Engineer: An arginine on one of the target's helices reaches into this antibody Fv and meets both its heavy chain (HC) and light chain (LC). The target is an archaeal winged helix-turn-helix domain-containing protein: MTEELVGYISGNRKREQIIQALSNGALEMSKIAKMARMPKRLAIKLLEDLERKELVKADGETYSLTETGIEIENRIRGM

The starting Fv is: VH: QVQLQQWGAGLLKPSETLSLTCGVYGESISRYWRSWVRQPPGKRLEWIGEINRRRRTDYHPSLKSRVTISLDMSKNQFSLNLTSVTAADTAVYFCARLGIEGTDSSNPWGQGTLVTVSS VL: DIQMTQSPSFVSASVGDRVTITCRASQGDYNYPAWYQQKPGKAPKLVIYAASNLQSGVPSRFSGSGSGTEFTLTISSLQPEDFATYYCQHDYTTLSFGQGTKLEIK

Co-folded model of the target and the binder:
Amino acid sequence: MTEELVGYISGNRKREQIIQALSNGALEMSKIAKMARMPKRLAIKLLEDLERKELVKADGETYSLTETGIEIENRIRGM
Amino acid sequence: QVQLQQWGAGLLKPSETLSLTCGVYGESISRYWRSWVRQPPGKRLEWIGEINRRRRTDYHPSLKSRVTISLDMSKNQFSLNLTSVTAADTAVYFCARLGIEGTDSSNPWGQGTLVTVSS
Amino acid sequence: DIQMTQSPSFVSASVGDRVTITCRASQGDYNYPAWYQQKPGKAPKLVIYAASNLQSGVPSRFSGSGSGTEFTLTISSLQPEDFATYYCQHDYTTLSFGQGTKLEIK
Repeated sequence: MTEELVGYISGNRKREQIIQALSNGALEMSKIAKMARMPKRLAIKLLEDLERKELVKADGETYSLTETGIEIENRIRGM
Repeated sequence: QVQLQQWGAGLLKPSETLSLTCGVYGESISRYWRSWVRQPPGKRLEWIGEINRRRRTDYHPSLKSRVTISLDMSKNQFSLNLTSVTAADTAVYFCARLGIEGTDSSNPWGQGTLVTVSS
Repeated sequence: DIQMTQSPSFVSASVGDRVTITCRASQGDYNYPAWYQQKPGKAPKLVIYAASNLQSGVPSRFSGSGSGTEFTLTISSLQPEDFATYYCQHDYTTLSFGQGTKLEIK
């Protein structure tokens, strides 16, 4: 499960960029899209996918890493 | 097993409104973005647009002024309306889940509906 | 937006042949195409997702590769059931499909 999630994130540069953008705290969706240099449309799709995987959580338009998301981000960074 | 079943009228006259409905079975409609795709006879697939659980819609720029995609969460259905049709809108229309990464083992598509716009 | 250009438009090949189909992106910013197989009268079926991942239930003779702006679908030993039209799909500012590659026998 953890190895699957690492592969899921690291296998897609834009998913990795989103996780990295959230590593320092919660952000609004529009800010995430800007920081990751992606269209807002794609950011929403990727964030919903990450939410389904329980790696991020949403409060309105604001997203943050879950405890699992933090663990996975730490693993990816230490590789 | 997730299935998409679609229905609606397949024969239209110019200027009419195309209206198709897709029922989603085996999962909640709110779980994924829901898409419409069309394919004119002998031509390539063309994405029309999509809608998510918050009713955010994204449409192909060439169709944006004429297209509406809607959700009905109580019926687990989503729909396509395309106004002011012409012969150029003759195509097989598909509803689909076009999830890419993280889709567990399927991108289910509806069976397709041939829509013919006559003159 | 990113345009996906697919080549060739048409392949004539024999059973057992190795076939390669290419999809090129107009920009290298984000490109994780999917590949679909479509037979006449049927909805497309996903073959490859995220450039190189084999979809569950798809034979291992199918593979996807590439990065940046150039991506390929390869069938290592063509079988009779593989004759179909193949589309790459990209999702960025809009979702788009390549124009397709029709793979025919002989």

How should I read the results?

Analyst: Every structure and binding outcome here is a computer prediction, not a measurement. Numbering runs sequentially along each chain, not by an antibody scheme. Residues without an HC or LC label belong to the target, including your arginine, Arg41. Each mutant is compared with the baseline, the best design so far.

Engineer: HC Trp33 rests against Ile44 and Lys45 and hydrogen-bonds to Glu48. Does HC W33I cost us any binding?

Analyst: Yes, predicted binding falls sharply. The mutant has no reliable pose. Isoleucine probably cannot replace the indole's broad surface and hydrogen-bond donor.

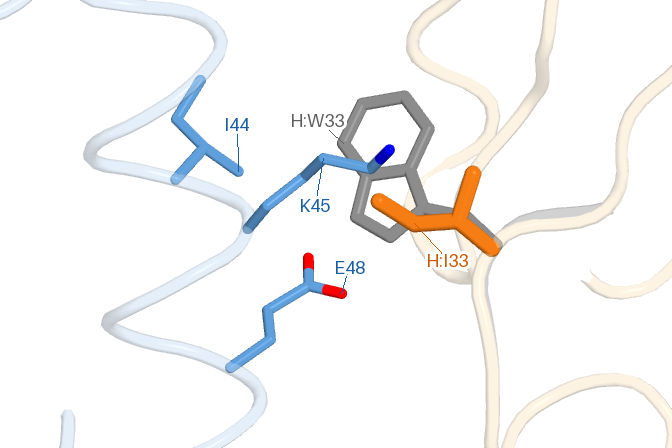
HC W33I is overlaid on the earlier pose, with the old side chain gray, the new one orange, and target Ile44, Lys45 and Glu48 blue. These views use one predicted model apiece and draw its polar contacts as dashes; the text counts only contacts that most of the models share.

Engineer: HC Arg54 hydrogen-bonds to Tyr63. What does HC R54K do to binding?

Analyst: It weakens predicted binding. Lysine only grazes Gly60, and LC Tyr30 loses its hydrogen bond to Asn12. Charge alone seems insufficient without arginine's reach and multiple donors.

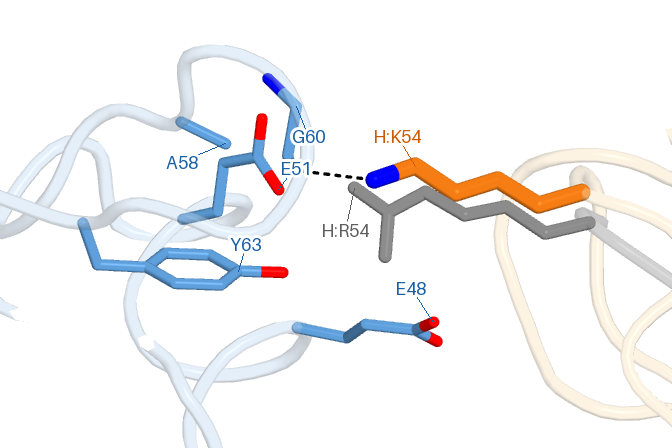
HC R54K is shown with target Glu48, Glu51, Gly60 and Tyr63.

Engineer: LC Tyr92 lies against Pro39 and Leu42, with a backbone hydrogen bond to Arg41. Would dropping LC Y92R from the panel mean missing a better binder?

Analyst: No, drop it; predicted binding declines steeply. No dependable pose emerges. Arginine likely suits this nonpolar patch poorly, especially beside the positive Arg41.

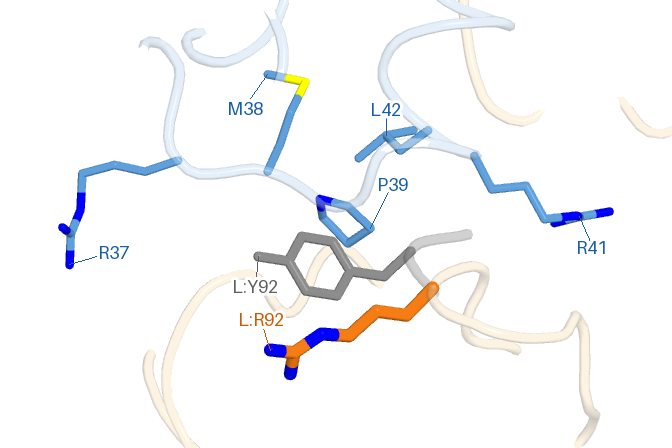
LC Y92R is shown with target Pro39, Arg41 and Leu42.

Engineer: LC Thr94 just brushes Arg41. Would LC T94L be preferred over the baseline?

Analyst: Yes, it is predicted to bind better and becomes the baseline. Leucine also only brushes Arg41, so the contacts don't explain the gain.

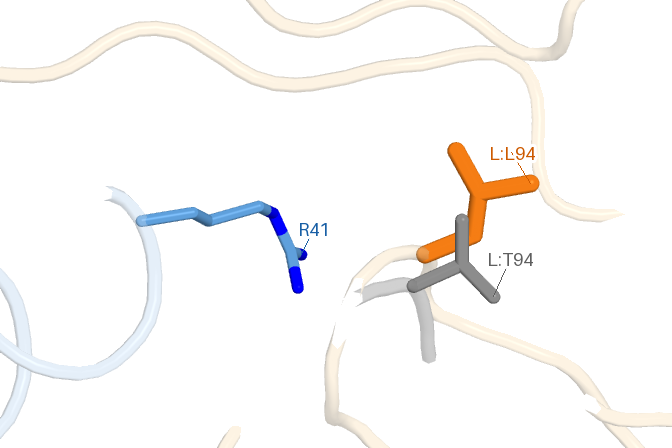
LC T94L is shown with target Arg41.

Engineer: LC Asn31 has no lasting contact with the target. Might LC N31H bind more poorly?

Analyst: Yes, poorer binding is expected. Histidine makes no lasting contact either. HC Arg53 gains a salt bridge to Glu48 while LC Tyr30 loses its bond to Asn12, suggesting an indirect effect through the neighboring tyrosine.

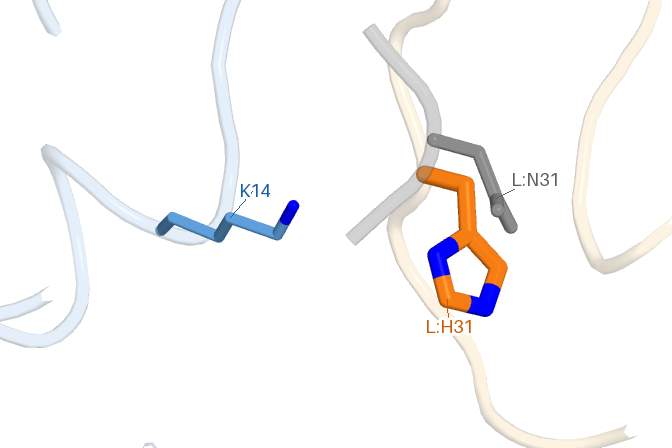
LC N31H is shown with target Lys14.

Engineer: HC Thr103 also lacks a consistent contact. Where does HC T103D stand relative to the baseline?

Analyst: Far behind in predicted binding. Aspartate skims Lys53, and HC Glu101 now presses against Asp49. HC Arg31 sits near the like-charged Arg52, and LC Tyr30 loses its Asn12 bond. The added charge may shift the loop into unfavorable pairings.

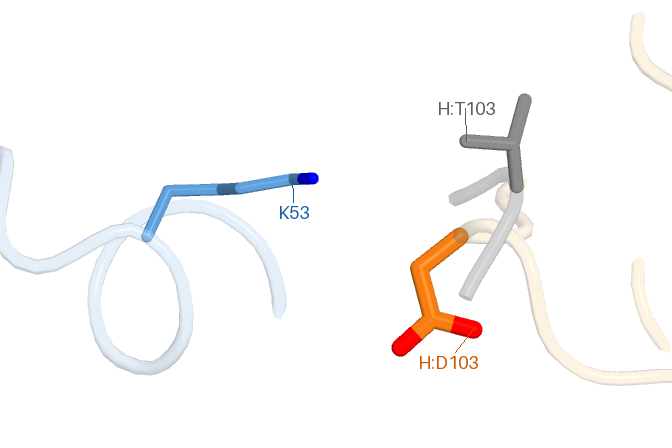
HC T103D is shown with target Lys53.

Engineer: HC Asp58 lies against Arg41 and forms a salt bridge with it. Does HC D58F cost us anything?

Analyst: No, it gains predicted binding and is carried forward. Phenylalanine covers both Arg41 and Ile44, while HC Trp33 adds packing against Glu48 and HC Glu50 against Lys45. Broader packing apparently outweighs losing this bridge and the one from LC Asp91 to Lys45.

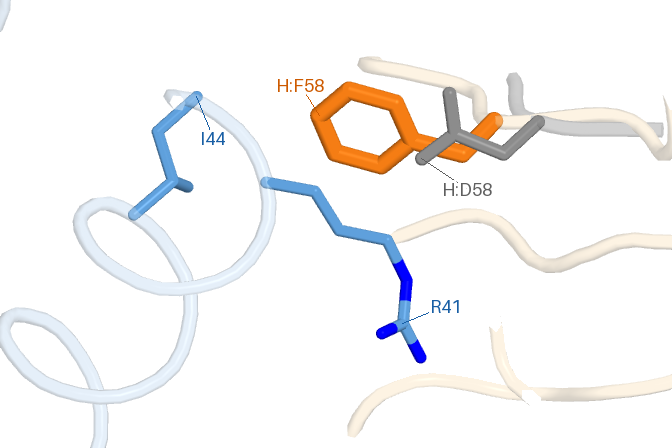
HC D58F is shown with target Arg41 and Ile44.

Engineer: HC Leu98 makes a backbone hydrogen bond to Lys45, and HC Ile100 nestles against Leu42 and Lys45. What do HC L98F and HC I100S together do?

Analyst: They weaken predicted binding. Phenylalanine holds no stable contact, and serine trades the packing for a hydrogen bond to Asp49. Losing nonpolar cover may hurt, but neither swap is isolated.

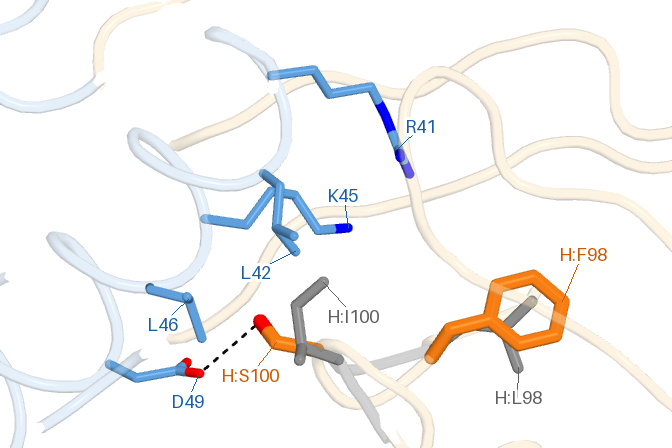
HC L98F and HC I100S are shown with target Leu42, Lys45 and Asp49.

Engineer: HC I100V trims that same isoleucine on Leu42 and Lys45. If I skip it, do I miss a better binder?

Analyst: No, it should bind about the same, so isoleucine stays. Valine touches Leu42, Lys45 and Leu46, suggesting that a smaller branched hydrophobe is enough.

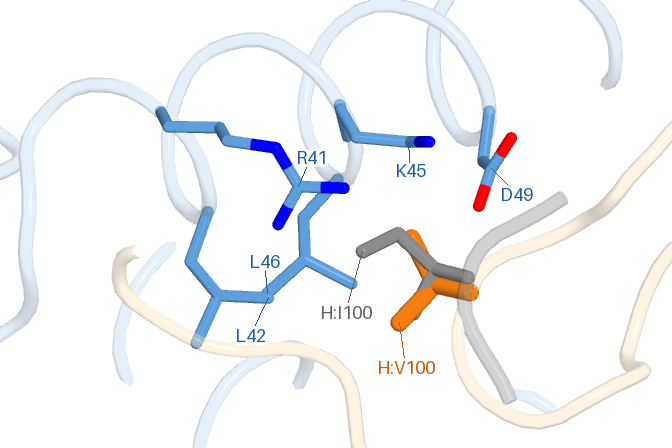
HC I100V is shown with target Leu42, Lys45 and Leu46.

Engineer: LC Tyr92 covers Pro39 and Leu42, while LC Leu95 hardly reaches Arg41. Would LC Y92T with LC L95F be preferred?

Analyst: No, the baseline is predicted to bind far better. Threonine keeps the Arg41 backbone bond and Leu42 contact but loses Pro39; phenylalanine only grazes Arg41. HC Leu98 loses its Lys45 bond, and HC Ile100 leaves Leu42. Both mutants lacking LC Tyr92 fare badly, so its ring probably matters, though LC L95F may contribute here.

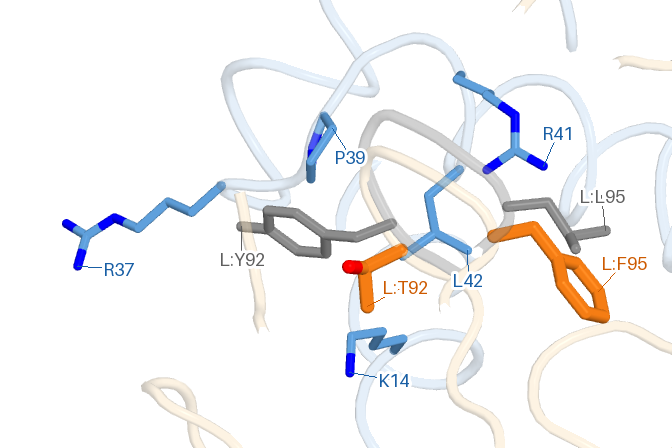
LC Y92T and LC L95F are shown with target Pro39, Arg41 and Leu42.

Engineer: HC Asn52 sits against Glu48 and hydrogen-bonds to it. Might HC N52F bind more poorly?

Analyst: Yes, much poorer binding is expected. The pose changes, and phenylalanine finds no steady partner. A bulky ring without a donor presumably cannot fill this small polar position.

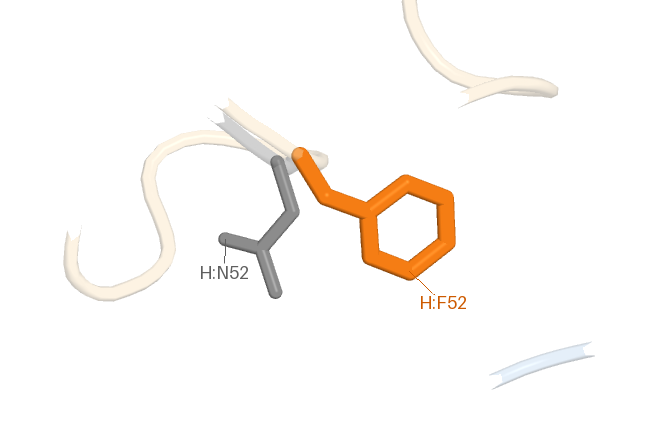
HC N52F is shown with the old binder overlaid on the new pose and no target residue near enough to draw.

Engineer: HC Arg53 bridges to Glu51, while HC Glu101 hydrogen-bonds to Asn12 and bridges to Arg15. Where does HC R53K with HC E101D stand?

Analyst: Ahead in predicted binding, so both swaps join the baseline. Lysine keeps the Glu51 bridge; aspartate loses Arg15 and merely skims Asn12. LC Tyr30 gains packing against Asn12, and LC Tyr32 a hydrogen bond to the Arg13 backbone. Better seating of these tyrosines may explain the gain, but neither swap can be credited alone.

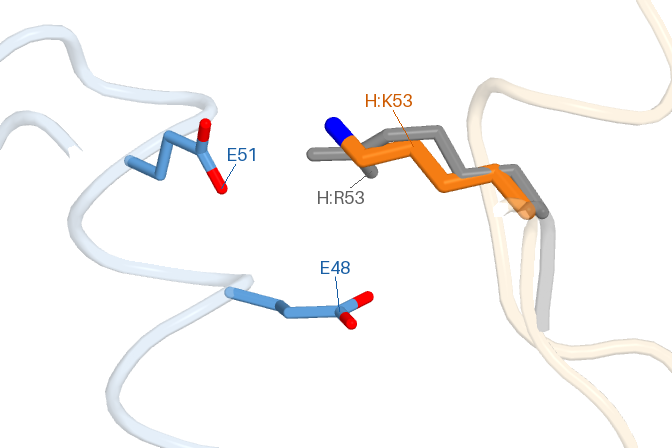
HC R53K is shown with target Glu48 and Glu51.

Engineer: HC Arg54 now forms salt bridges with Glu48 and Glu51. Does HC R54L cost us binding?

Analyst: Yes, the predicted loss is large. Leucine makes no sustained contact, HC Lys53 loses its Glu51 bridge, and LC Tyr30 its Asn12 bond. With lysine also falling short, this acidic patch seems to favor both arginine's charge and its shape.

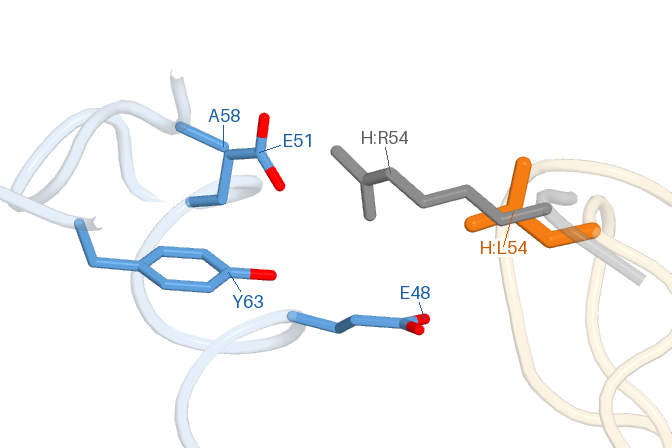
HC R54L is shown with target Glu48, Glu51 and Tyr63.

Engineer: HC Arg56 leans on Ile44 and bridges to Glu61, but lies near the positive Lys40. What does HC R56I do?

Analyst: Nothing notable; predicted binding holds steady, and arginine stays. Isoleucine only brushes Ile44. Relief from repulsion may offset the lost contacts.

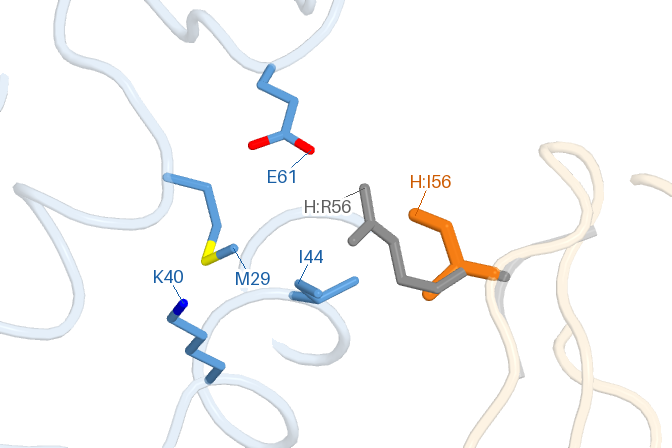
HC R56I is shown with target Lys40, Ile44 and Glu61.

Engineer: LC Thr93 rests on Pro39. Would leaving out LC T93Y mean missing a better binder?

Analyst: No, modelled binding is about the same, and the baseline stands. Tyrosine rests on Pro39 too, and its extra bulk finds no new partner.

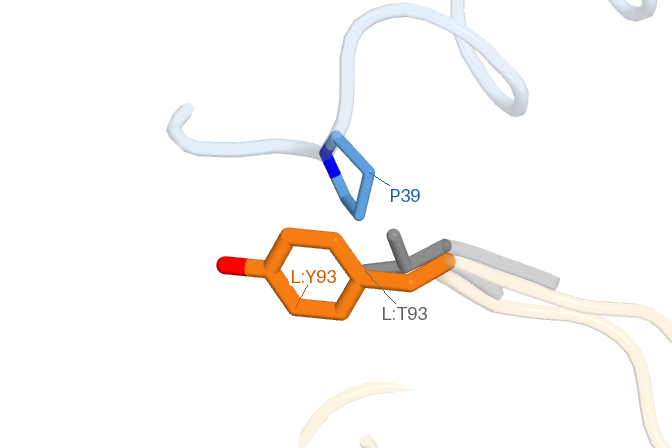
LC T93Y is shown with target Pro39.

Engineer: HC Glu50 forms salt bridges with Arg41 and Lys45 and lies along that lysine. Would HC E50R be preferred over the baseline?

Analyst: No, the baseline should bind far better. The mutant cannot be placed with confidence. Reversing the charge likely turns two attractions into repulsions.

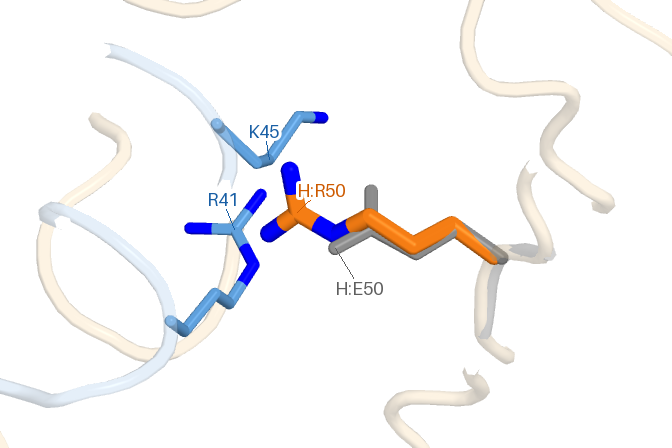
HC E50R is overlaid on the earlier pose with target Arg41 and Lys45.

Engineer: HC Asp104 sits near the like-charged Asp49, and LC Asp91 bridges to Arg41. Might HC D104N with LC D91S bind more poorly?

Analyst: Yes, poorer binding is expected. Asparagine grazes Asp49 and Arg52, and serine offers Arg41 only a hydrogen bond. Backbone bonds from HC Leu98 to Lys45 and LC Leu94 to Arg41 disappear. Losing the acid beside Arg41 is a plausible cause, though the swaps aren't separated.

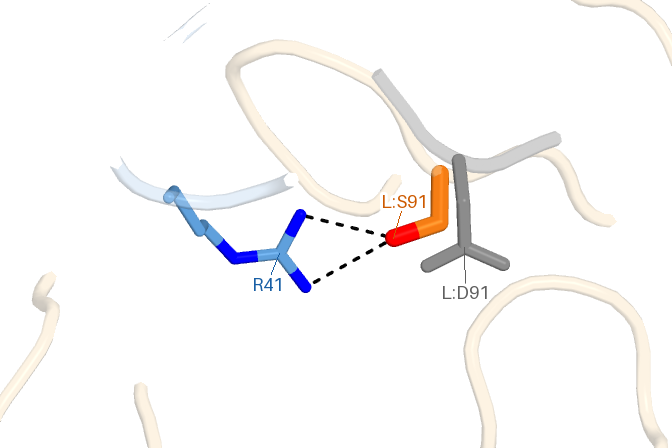
LC D91S is shown with target Arg41.

Engineer: HC Asn52 bonds to Glu48, and HC Asp101 scarcely touches Asn12. Where does HC N52Q with HC D101N stand?

Analyst: Far behind the baseline in predicted binding. In an altered pose, the glutamine skims Gln20, while the asparagine lies against Arg37 and bonds to its backbone. As with phenylalanine, enlarging HC Asn52 may spoil a close fit, but HC D101N could share the blame.

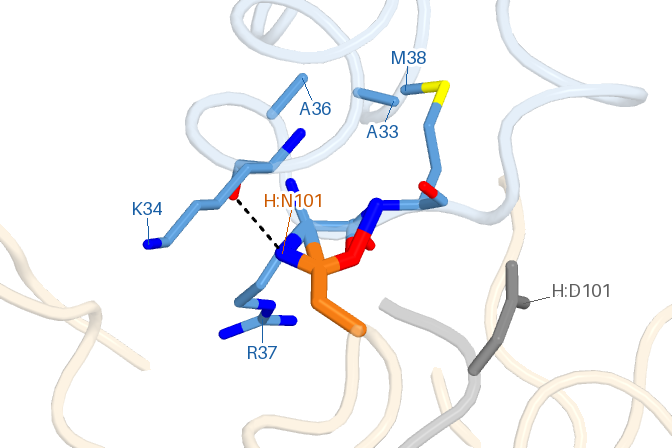
HC D101N is shown with target Ala36, Arg37 and Met38, with the old binder overlaid on the new pose.

Engineer: Which design comes out best overall?

Analyst: The one carrying LC T94L, HC D58F, HC R53K and HC E101D. It is predicted to bind far better than the start, with a confidently modelled interface: VH: QVQLQQWGAGLLKPSETLSLTCGVYGESISRYWRSWVRQPPGKRLEWIGEINKRRRTFYHPSLKSRVTISLDMSKNQFSLNLTSVTAADTAVYFCARLGIDGTDSSNPWGQGTLVTVSS VL: DIQMTQSPSFVSASVGDRVTITCRASQGDYNYPAWYQQKPGKAPKLVIYAASNLQSGVPSRFSGSGSGTEFTLTISSLQPEDFATYYCQHDYTLLSFGQGTKLEIK

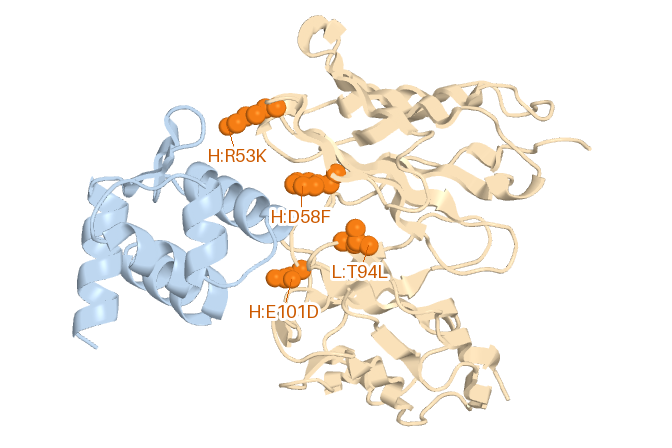
The final complex shows the target in pale blue and the binder in pale orange, with side chains changed from the start as orange spheres.

Engineer: So what does this target want from a binder?

Analyst: The predictions favor matching the charges along one helix. Its basic stretch takes acids, with HC Glu50 facing Arg41 and Lys45 and, less certainly, LC Asp91 facing Arg41. Its acidic stretch, Glu48 and Glu51, takes the compact amide of HC Asn52 and the positive HC Lys53 and HC Arg54.

Around those charges they favor aromatic packing: HC Trp33 on Ile44 and Lys45, HC Phe58 on Arg41 and Ile44, LC Tyr92 on Pro39 and Leu42, and an undisturbed LC Tyr30 at Asn12. Leucine is preferred to threonine at LC position 94, and isoleucine or valine serves at HC position 100. HC position 56 and LC position 93 each tolerate the swap tried.

They argue against reversing the charge of HC Glu50, removing the rings of HC Trp33 or LC Tyr92, enlarging HC Asn52, replacing HC Arg54 even with lysine, or putting aspartate at HC position 103.